Side-chain changes in an antibody against an OsmC family protein

The target is an OsmC family protein from Actinomycetes: MRADFTGAHLLHLAAAGCVLNDLYREAGPLGITLDGVRVTARGGFDEGWASTGIVYSVELDTAASAQEQQALVERVDEVAEIPRALRVGTRVERR

The starting antibody Fv, numbered sequentially along each chain, is: VH: EVQLVESGGGLVQPGGSLRLSCAASGFIFSDFRLHWVRQATGKGLEWVSGIFDPPNANYPDSVKGRFTISRENAKNSLYLQMNSLRAGDTAVYYCARAMQMVHGDEIVKPVWGQGTTVTVSS VL: DIQMTQSPSTLSASVGDRVTITCRASQSVGKLLAWYQQKPGKAPKLLIYKADNLESGVPSRFSGSGSGTEFTLTISSLQPDDFATYYCKQARLGYTFGQGTKVEIK

Here is the predicted structure of the unmutated complex.
């Protein structure tokens, strides 16, 4: 396989993809219907190429209340496996 | 617009202490490594300290043990506590936002403040 | 601390000259070296990062080379805007600036 993007792109995509999948998975038990989801992730590195953190954001298209949406995104931030794995070595923060 | 504004410079006697502040605006402060860099009149640049996440702070031998860098992300502020000051610490002190490496060869440019002057003299 | 030694300390040159400034590190810094330009009363401006990458907006007459302990900044044809002081900076262990090279009009 060939790709026109860097390992940094794949790293951030992996975090975002995991959160995306987990939003749909966790919405069911909370009684939330998601009509659309957008997750973006980004991060940087210092001059020595150590990660300076990863941030991700979540946009939801749903009729659920603001309180229900907050409960969902907080739950996903807690349980999502790729963010959890990455937190061993860098900060991964929802914004 | 990205801005860094230093303050807290002044005249101090040898052995004294001074606390510098840097107020940041126009960017997400917590995402960046910050530095203090100084320059004595007619002399070159000297890196003084850097910090990202506490306790991730570092210092050159010339100031280690005397200077302490800190940050308050909620206030978009960077600080430098300078103790046991010497005549050799006299300089303009710059606050700087570090260069950040992004996606291969792309970078986010470093940004410098205008500086605050520290004079250590009897 | 990694020591950075620049040479020469001062260089007199004319517009159109090829200018070469060198920087030597006391131990290997790989390619973690940047070059900055500073004019009086101004903050330093980044020219080159990772030893040989030209920063956006910097004229192509500037180039960098080297790795490990020996690095060179070259200005292929000096222009009036290039009279300034130049610094190298290592980024492997904290930062260390070279002492600077002042480029003056001959």
């Amino acid at each position: 396989m060939r790709a026109d993007f860097t390992g940094a792109h794949l790293l951030h995509l992996a975090a975002a993809g995991c959160v995306l999948n987990d939003l749909y998975r966790e919405a069911g038990p909370l009684g939330i219907t998601l009509d659309g989801v957008r997750v973006t992730a980004r991060g940087g590195f210092d001059e020595g190429w150590a990660s300076t953190g990863i941030v991700y954001s979540v946009e939801l298209d749903t009729a659920a209340s603001a309180q229900e949406q907050q409960a969902l995104v907080e739950r996903v931030d807690e349980v999502a496996e790729i963010p959890r794995a990455l937190r061993v070595g860098t900060r991964v923060e929802r914004r | 617009e990205v801005q860094l504004v230093e303050s807290g410079g002044g005249l101090v006697q040898p052995g004294g202490s001074l606390r510098l502040s840097c107020a940041a605006s126009g960017f997400i402060f917590s995402d960046f490594r910050l530095h203090w860099v100084r320059q004595a009149t007619g002399k070159g640049l000297e890196w003084v300290s850097g910090i990202f996440d506490p306790p991730n702070a570092n210092y050159p031998d010339s100031v280690k043990g005397r200077f302490t860098i800190s940050r308050e992300n909620a206030k978009n502020s960077l600080y430098l506590q300078m103790n046991s000051l010497r005549a050799g610490d006299t300089a303009v002190y710059y606050c700087a936002r570090a260069m950040q490496m992004v996606h291969g060869d792309e970078i986010v440019k470093p940004v410098w403040g205008q500086g605050t002057t520290v004079t250590v003299s009897s | 601390d990694i020591q950075m030694t620049q040479s020469p300390s001062t260089l007199s040159a004319s517009v159109g000259d090829r200018v070469t400034i060198t920087c030597r590190a006391s131990q290997s810094v790989g390619k973690l070296l940047a070059w900055y330009q500073q004019k009086p009363g101004k903050a330093p401006k980044l020219l080159i990062y990772k030893a040989d990458n030209l920063e956006s907006g910097v004229p192509s007459r500037f180039s960098g080379s080297g790795s490990g302990t020996e690095f060179t900044l070259t200005i292929s044809s000096l222009q009036p805007d290039d009279f300034a002081t130049y610094y190298c900076k290592q980024a492997r262990l904290g930062y260390t600036f070279g002492q600077g090279t002042k480029v003056e009009i001959k």

All structures and shifts in binding described here are computed predictions, and none has been checked by measurement.

The first mutant combines heavy D31L with light L32A/K50S/Y95F, and it is predicted to weaken binding. In the starting design, heavy D31 in CDR-H1 forms a salt bridge with target R95, and light Y95 in CDR-L3 hydrogen-bonds to target E47. Light L32 and K50 only graze the target loop from E47 to W49. The mutant cannot be placed reliably on the target. Leucine lacks the charge and phenylalanine the hydroxyl that those bonds need, which may matter, but no single change can be blamed.

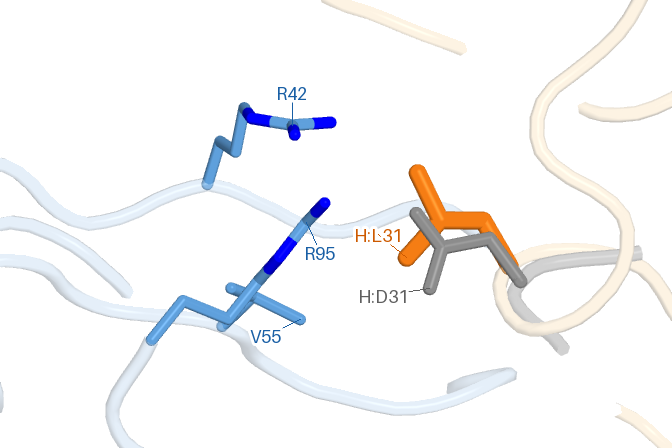
Heavy D31L is shown with target R42, V55 and R95, with the old side chain gray, the new one orange and the target residues blue. These views use one predicted model apiece and draw its polar contacts as dashes; only those that persist from model to model count as bonds in the text.

Light L32F, in CDR-L1, is computed to be unfavorable. The leucine makes only glancing contact with target E47 and G48. A rigid aromatic ring may be hard to accommodate there, but without a dependable model of the complex the cause remains open.

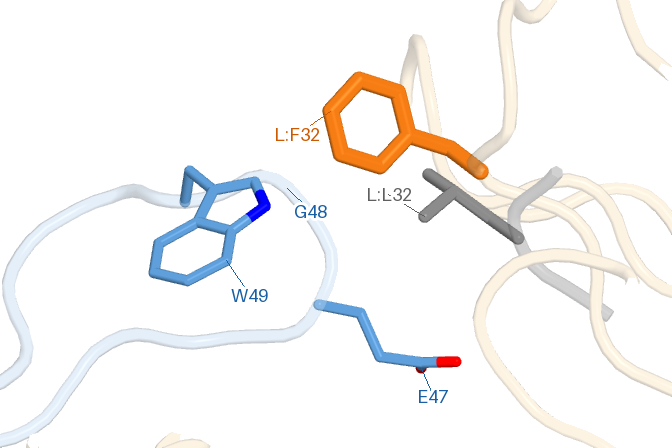
Light L32F is shown with target E47, G48 and W49.

For heavy M99R, in CDR-H3, the predicted effect is negative. The methionine rests against target E47, and although arginine could in principle pair with that glutamate, no credible bound arrangement emerges. An opposite charge nearby does not guarantee the geometry of a salt bridge.

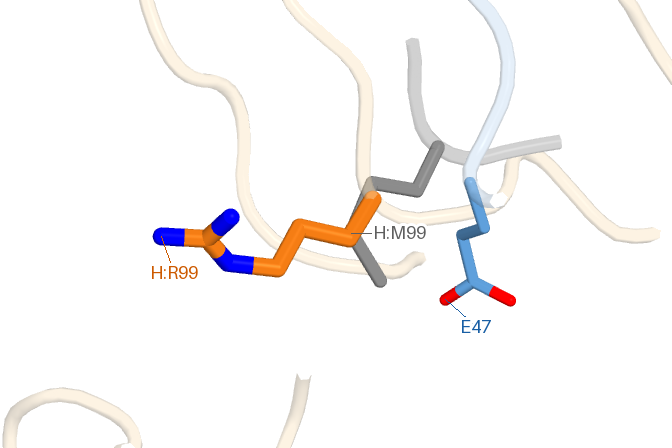
Heavy M99R is shown with target E47.

Heavy D31Y is predicted to impair binding. The tyrosine's position is uncertain, but a neutral ring cannot reproduce the aspartate's salt bridge with target R95. Because this change stands alone, it suggests that the acid is useful here.

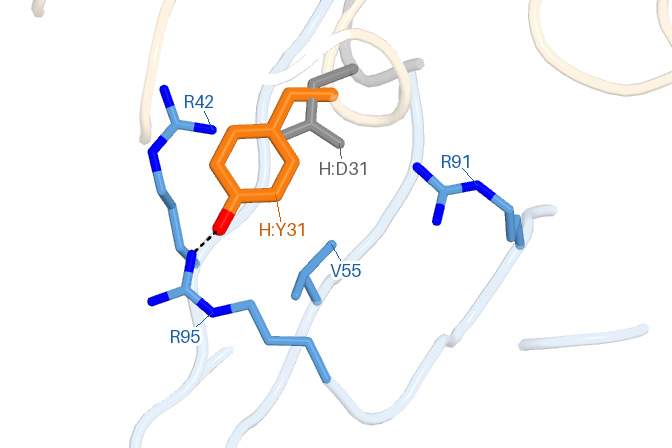
Heavy D31Y is shown with target R42, V55, R91 and R95.

Light Y95R is predicted to strengthen binding. Where tyrosine offers a hydrogen bond to target E47, arginine forms salt bridges with both D46 and E47 and still lies against E47. A long, positive side chain plausibly suits these adjacent acids. Other contacts shift too: heavy R33 meets target D46 and heavy H35 bonds to target E47, while heavy M101 leaves E47 and heavy H103 exchanges its hydrogen bond to target H9 for a backbone bond to T6. This mutant becomes the parent sequence, on which further changes are made and judged.

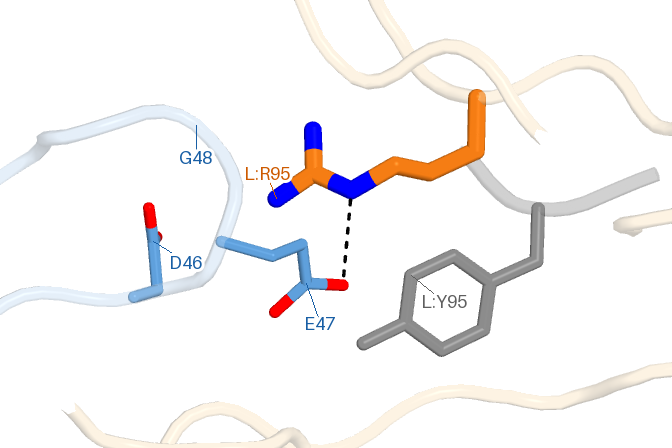
Light Y95R is shown with target D46, E47 and G48.

With light A91T, in CDR-L3, the antibody is predicted to bind much more weakly. The small alanine sits against target E47, and threonine adds a branch and a hydroxyl. The mutant gives no trustworthy complex, so its contacts cannot explain the size of the loss.

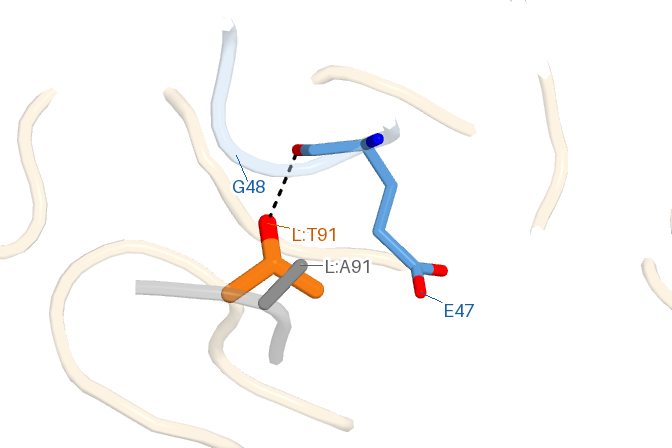
Light A91T is shown with target E47 and G48.

Heavy A98G, in CDR-H3, has a negative predicted effect. Alanine just brushes target E47, and glycine makes no lasting contact. Heavy M99 gains a backbone bond to target E47 and heavy Q100 shifts its packing from target G44 to T52, but heavy H35 loses its bond to E47 and heavy M101 its packing against target F45. Glycine's flexibility may let the loop settle less favorably.

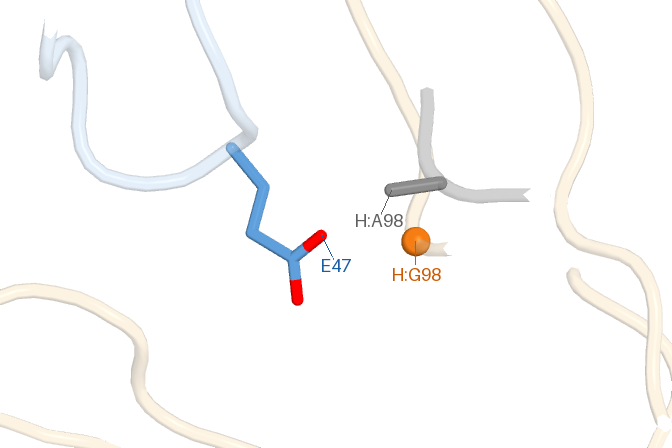
Heavy A98G is shown with target E47.

Heavy F52L/P55S/V102E/H103D is predicted to improve binding. In CDR-H2, leucine takes over phenylalanine's contact with target T52, and neither residue at heavy 55 engages the target steadily. In CDR-H3, E102 only skims target R42, against which valine packs. Heavy D103 gives up histidine's contacts with target T6 and H9, but keeps the hydrogen bond to H12, the packing against R42 and the backbone pairing with G43, and adds a side-chain bond to the G43 backbone.

Elsewhere, heavy D31 and Q100 gain contacts with target T52, while heavy R33, H35 and D53 lose contacts with target D46, E47 and R91, respectively. A firmer hold on the target strand, with acids near R42, may explain the gain, although no change is isolated. All four enter the parent sequence.

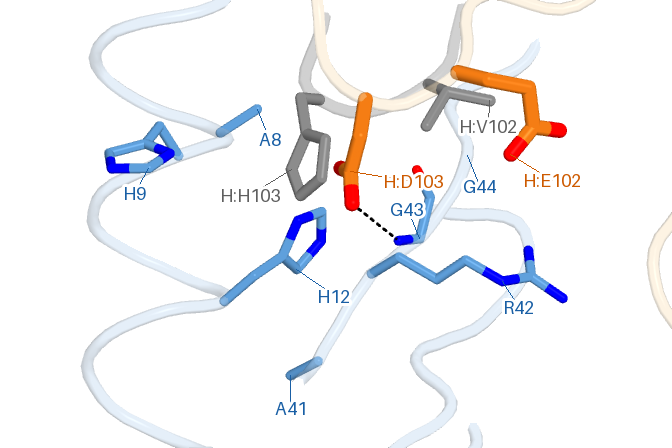
Heavy V102E/H103D is shown with target A8, H9, H12 and A41 through G44.

Heavy S30I, in CDR-H1, is computed to be favorable. Serine makes a backbone hydrogen bond to target R91 and a hydrogen bond to target R95, whereas isoleucine simply lies against R91. Arginine has a hydrocarbon stem beneath its charged tip, and nonpolar contact there may outweigh exposed hydrogen bonds that compete with water. The parent sequence now includes I30.

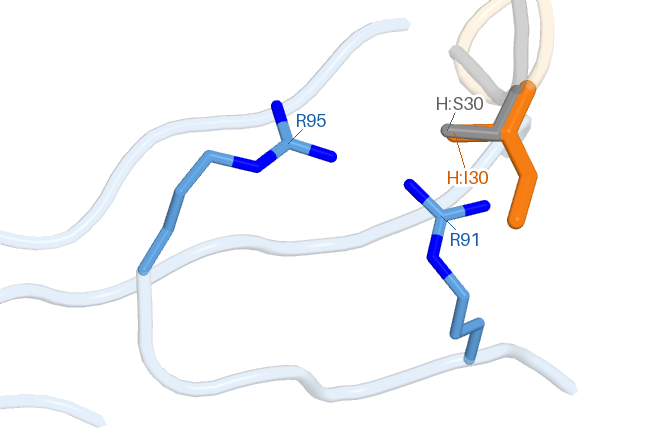
Heavy S30I is shown with target R91 and R95.

Heavy I30R/D103L/D105T with light R95M is predicted to weaken binding greatly. Heavy R30 gains a salt bridge with target E93 but brings positive charge close to target R91 and R95. Heavy L103 nestles against target A8, H9 and H12 at the expense of the bonds to G43, and heavy T105 loses a marginal contact with H9. Light M95 cannot form the salt bridges with target D46 and E47. Lost polar bonds and charge repulsion probably share responsibility.

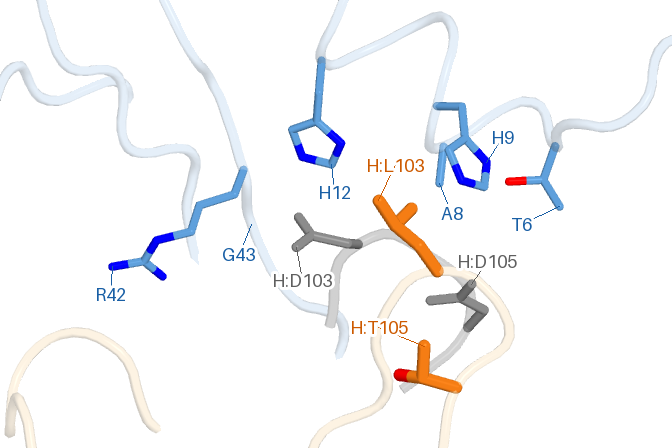
Heavy D103L/D105T is shown with target T6, A8, H9, H12, R42 and G43.

Light A91T, now made on the updated parent sequence, is predicted to leave binding about the same. Threonine keeps alanine's packing against target E47 and adds a hydrogen bond to its backbone, with no clear benefit, so alanine stays. The contrast with the earlier large loss suggests that a change's effect depends on the surrounding sequence.

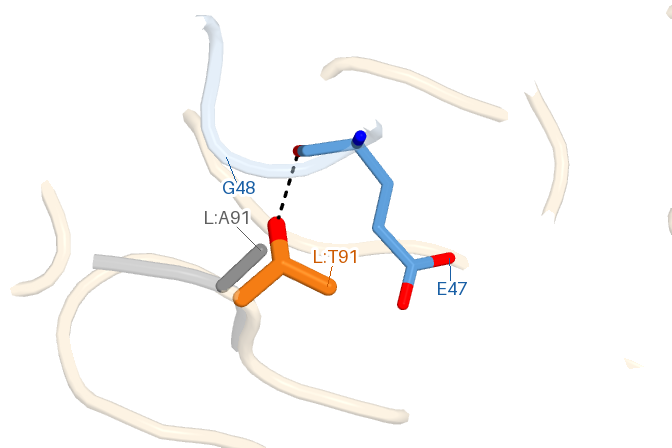
Light A91T is shown beside target E47 and G48.

For heavy I30R/D31S/L52M with light A91S, the predicted effect is strongly negative. Heavy R30 again pairs with target E93 while approaching the like charge of R91. Heavy S31 loses the aspartate's salt bridges to target R91 and R95 and its backbone bond to T52. Heavy M52 preserves the contact with T52, and light S91 and heavy H35 gain hydrogen bonds to target E47. The poorer charge match in CDR-H1 is the likeliest cause, though it is not tested separately.

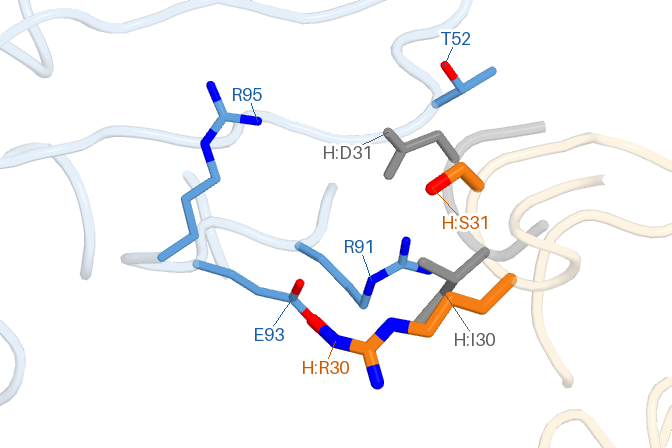
Heavy I30R/D31S is shown with target T52, R91, E93 and R95.

Heavy M99Y is computed to be roughly neutral and is not retained. Tyrosine leans on target E47 much as methionine does. Bulk alone therefore seems a poor explanation for the earlier arginine result, although that mutant has a different parent sequence.

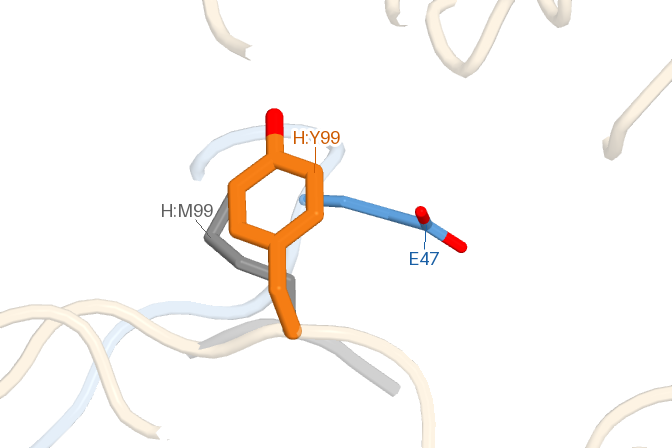
Heavy M99Y is shown with target E47.

Heavy I30L/L52N/D105G with light R95Y is predicted to impair binding severely. Heavy L30 still contacts target R91 and adds a backbone bond, while heavy N52 trades packing against target T52 for hydrogen bonds to D46 and the S51 backbone. Heavy G105 has no stable contact, heavy D103 loses its packing against target R42 and backbone pairing with G43, and light L32 slips from target G48. Light Y95 gives up the salt bridges with target D46 and E47. That reversal of a favorable change probably accounts for part of the loss.

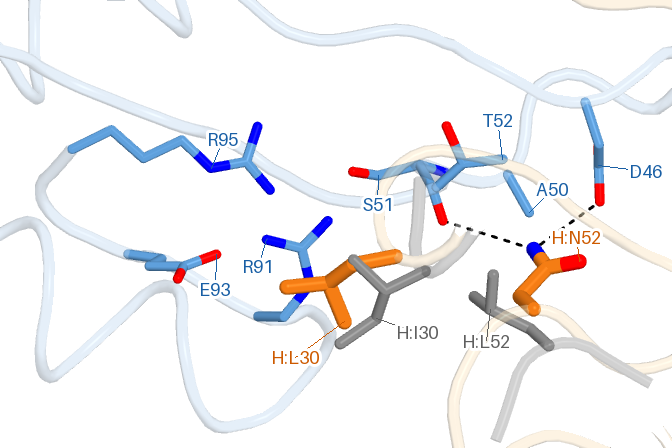
Heavy I30L/L52N is shown with target D46, S51, T52, R91, E93 and R95.

Light G30I, in CDR-L1, makes little difference to predicted binding. Glycine has no persistent contact, whereas isolaryl-like nonpolar packing becomes possible with isoleucine, which reaches target W49. The contacts do not reveal why this earns nothing, and the parent sequence keeps glycine.

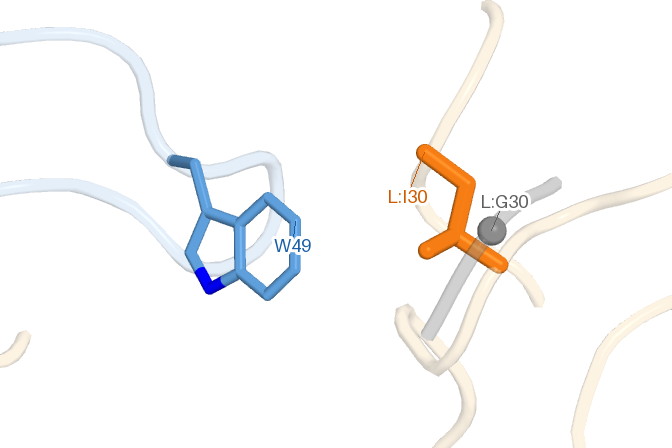
Light G30I is shown with target W49.

Heavy D31A/Q100H/D103E/G104D is computed to be highly unfavorable. Heavy A31 keeps the backbone bond to target T52 but loses the salt bridges to R91 and R95. Heavy H100 still touches T52, without glutamine's hydrogen bond or its packing against target G44 and F45. Heavy E103, one methylene longer than aspartate, contacts target H9 and H12 but leaves R42 and G43, and heavy D104 finds no steady partner. The penalty probably reflects several of these losses together.

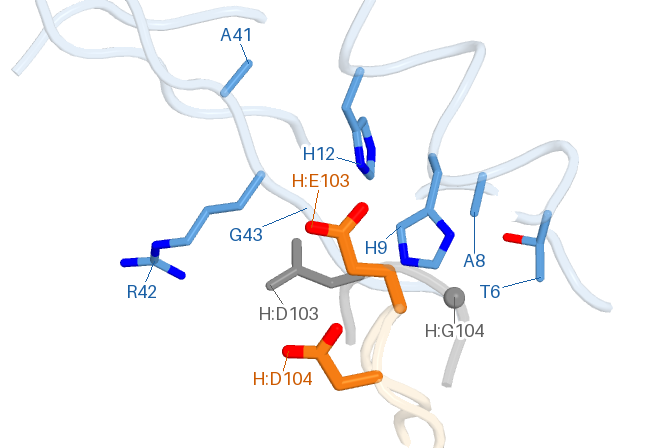
Heavy D103E/G104D is shown with target T6, A8, H9, H12, R42 and G43.

The best design carries heavy S30I/F52L/P55S/V102E/H103D and light Y95R. It is predicted to bind far more tightly than the starting design, and its interface is modelled with moderate confidence. Its sequence is: VH: EVQLVESGGGLVQPGGSLRLSCAASGFIFIDFRLHWVRQATGKGLEWVSGILDPSNANYPDSVKGRFTISRENAKNSLYLQMNSLRAGDTAVYYCARAMQMEDGDEIVKPVWGQGTTVTVSS VL: DIQMTQSPSTLSASVGDRVTITCRASQSVGKLLAWYQQKPGKAPKLLIYKADNLESGVPSRFSGSGSGTEFTLTISSLQPDDFATYYCKQARLGRTFGQGTKVEIK

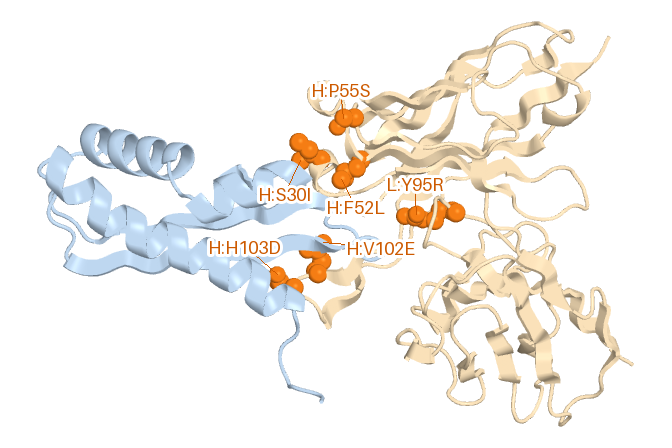
The final complex is shown with the target pale blue, the antibody pale orange and the side chains that differ from the start as orange spheres.

The predictions favor a binder that complements two oppositely charged patches. Target D46 and E47 are met by basic side chains at light R95, light K89 and heavy R33, with light R95 supported by a single change. Target R91 and R95 are met by an acid at heavy 31, beside a nonpolar isoleucine at heavy 30. CDR-H3 follows target R42 through F45, using glutamine at heavy 100, the backbone of M101 and a short acid at 103, while heavy L52 covers target T52. The preferences at heavy 52, 100 and 103 rest on combined changes and are less certain.

The predictions argue against removing the charge at heavy 31 or light 95, and against combinations that put arginine at heavy 30 or pull heavy 103 from the target strand. They also disfavor glycine at heavy 98, arginine at heavy 99 and phenylalanine at light 32, and alanine is the safer choice at light 91. An added contact alone need not improve predicted binding, so matched charges and backbone pairing are the features to preserve first.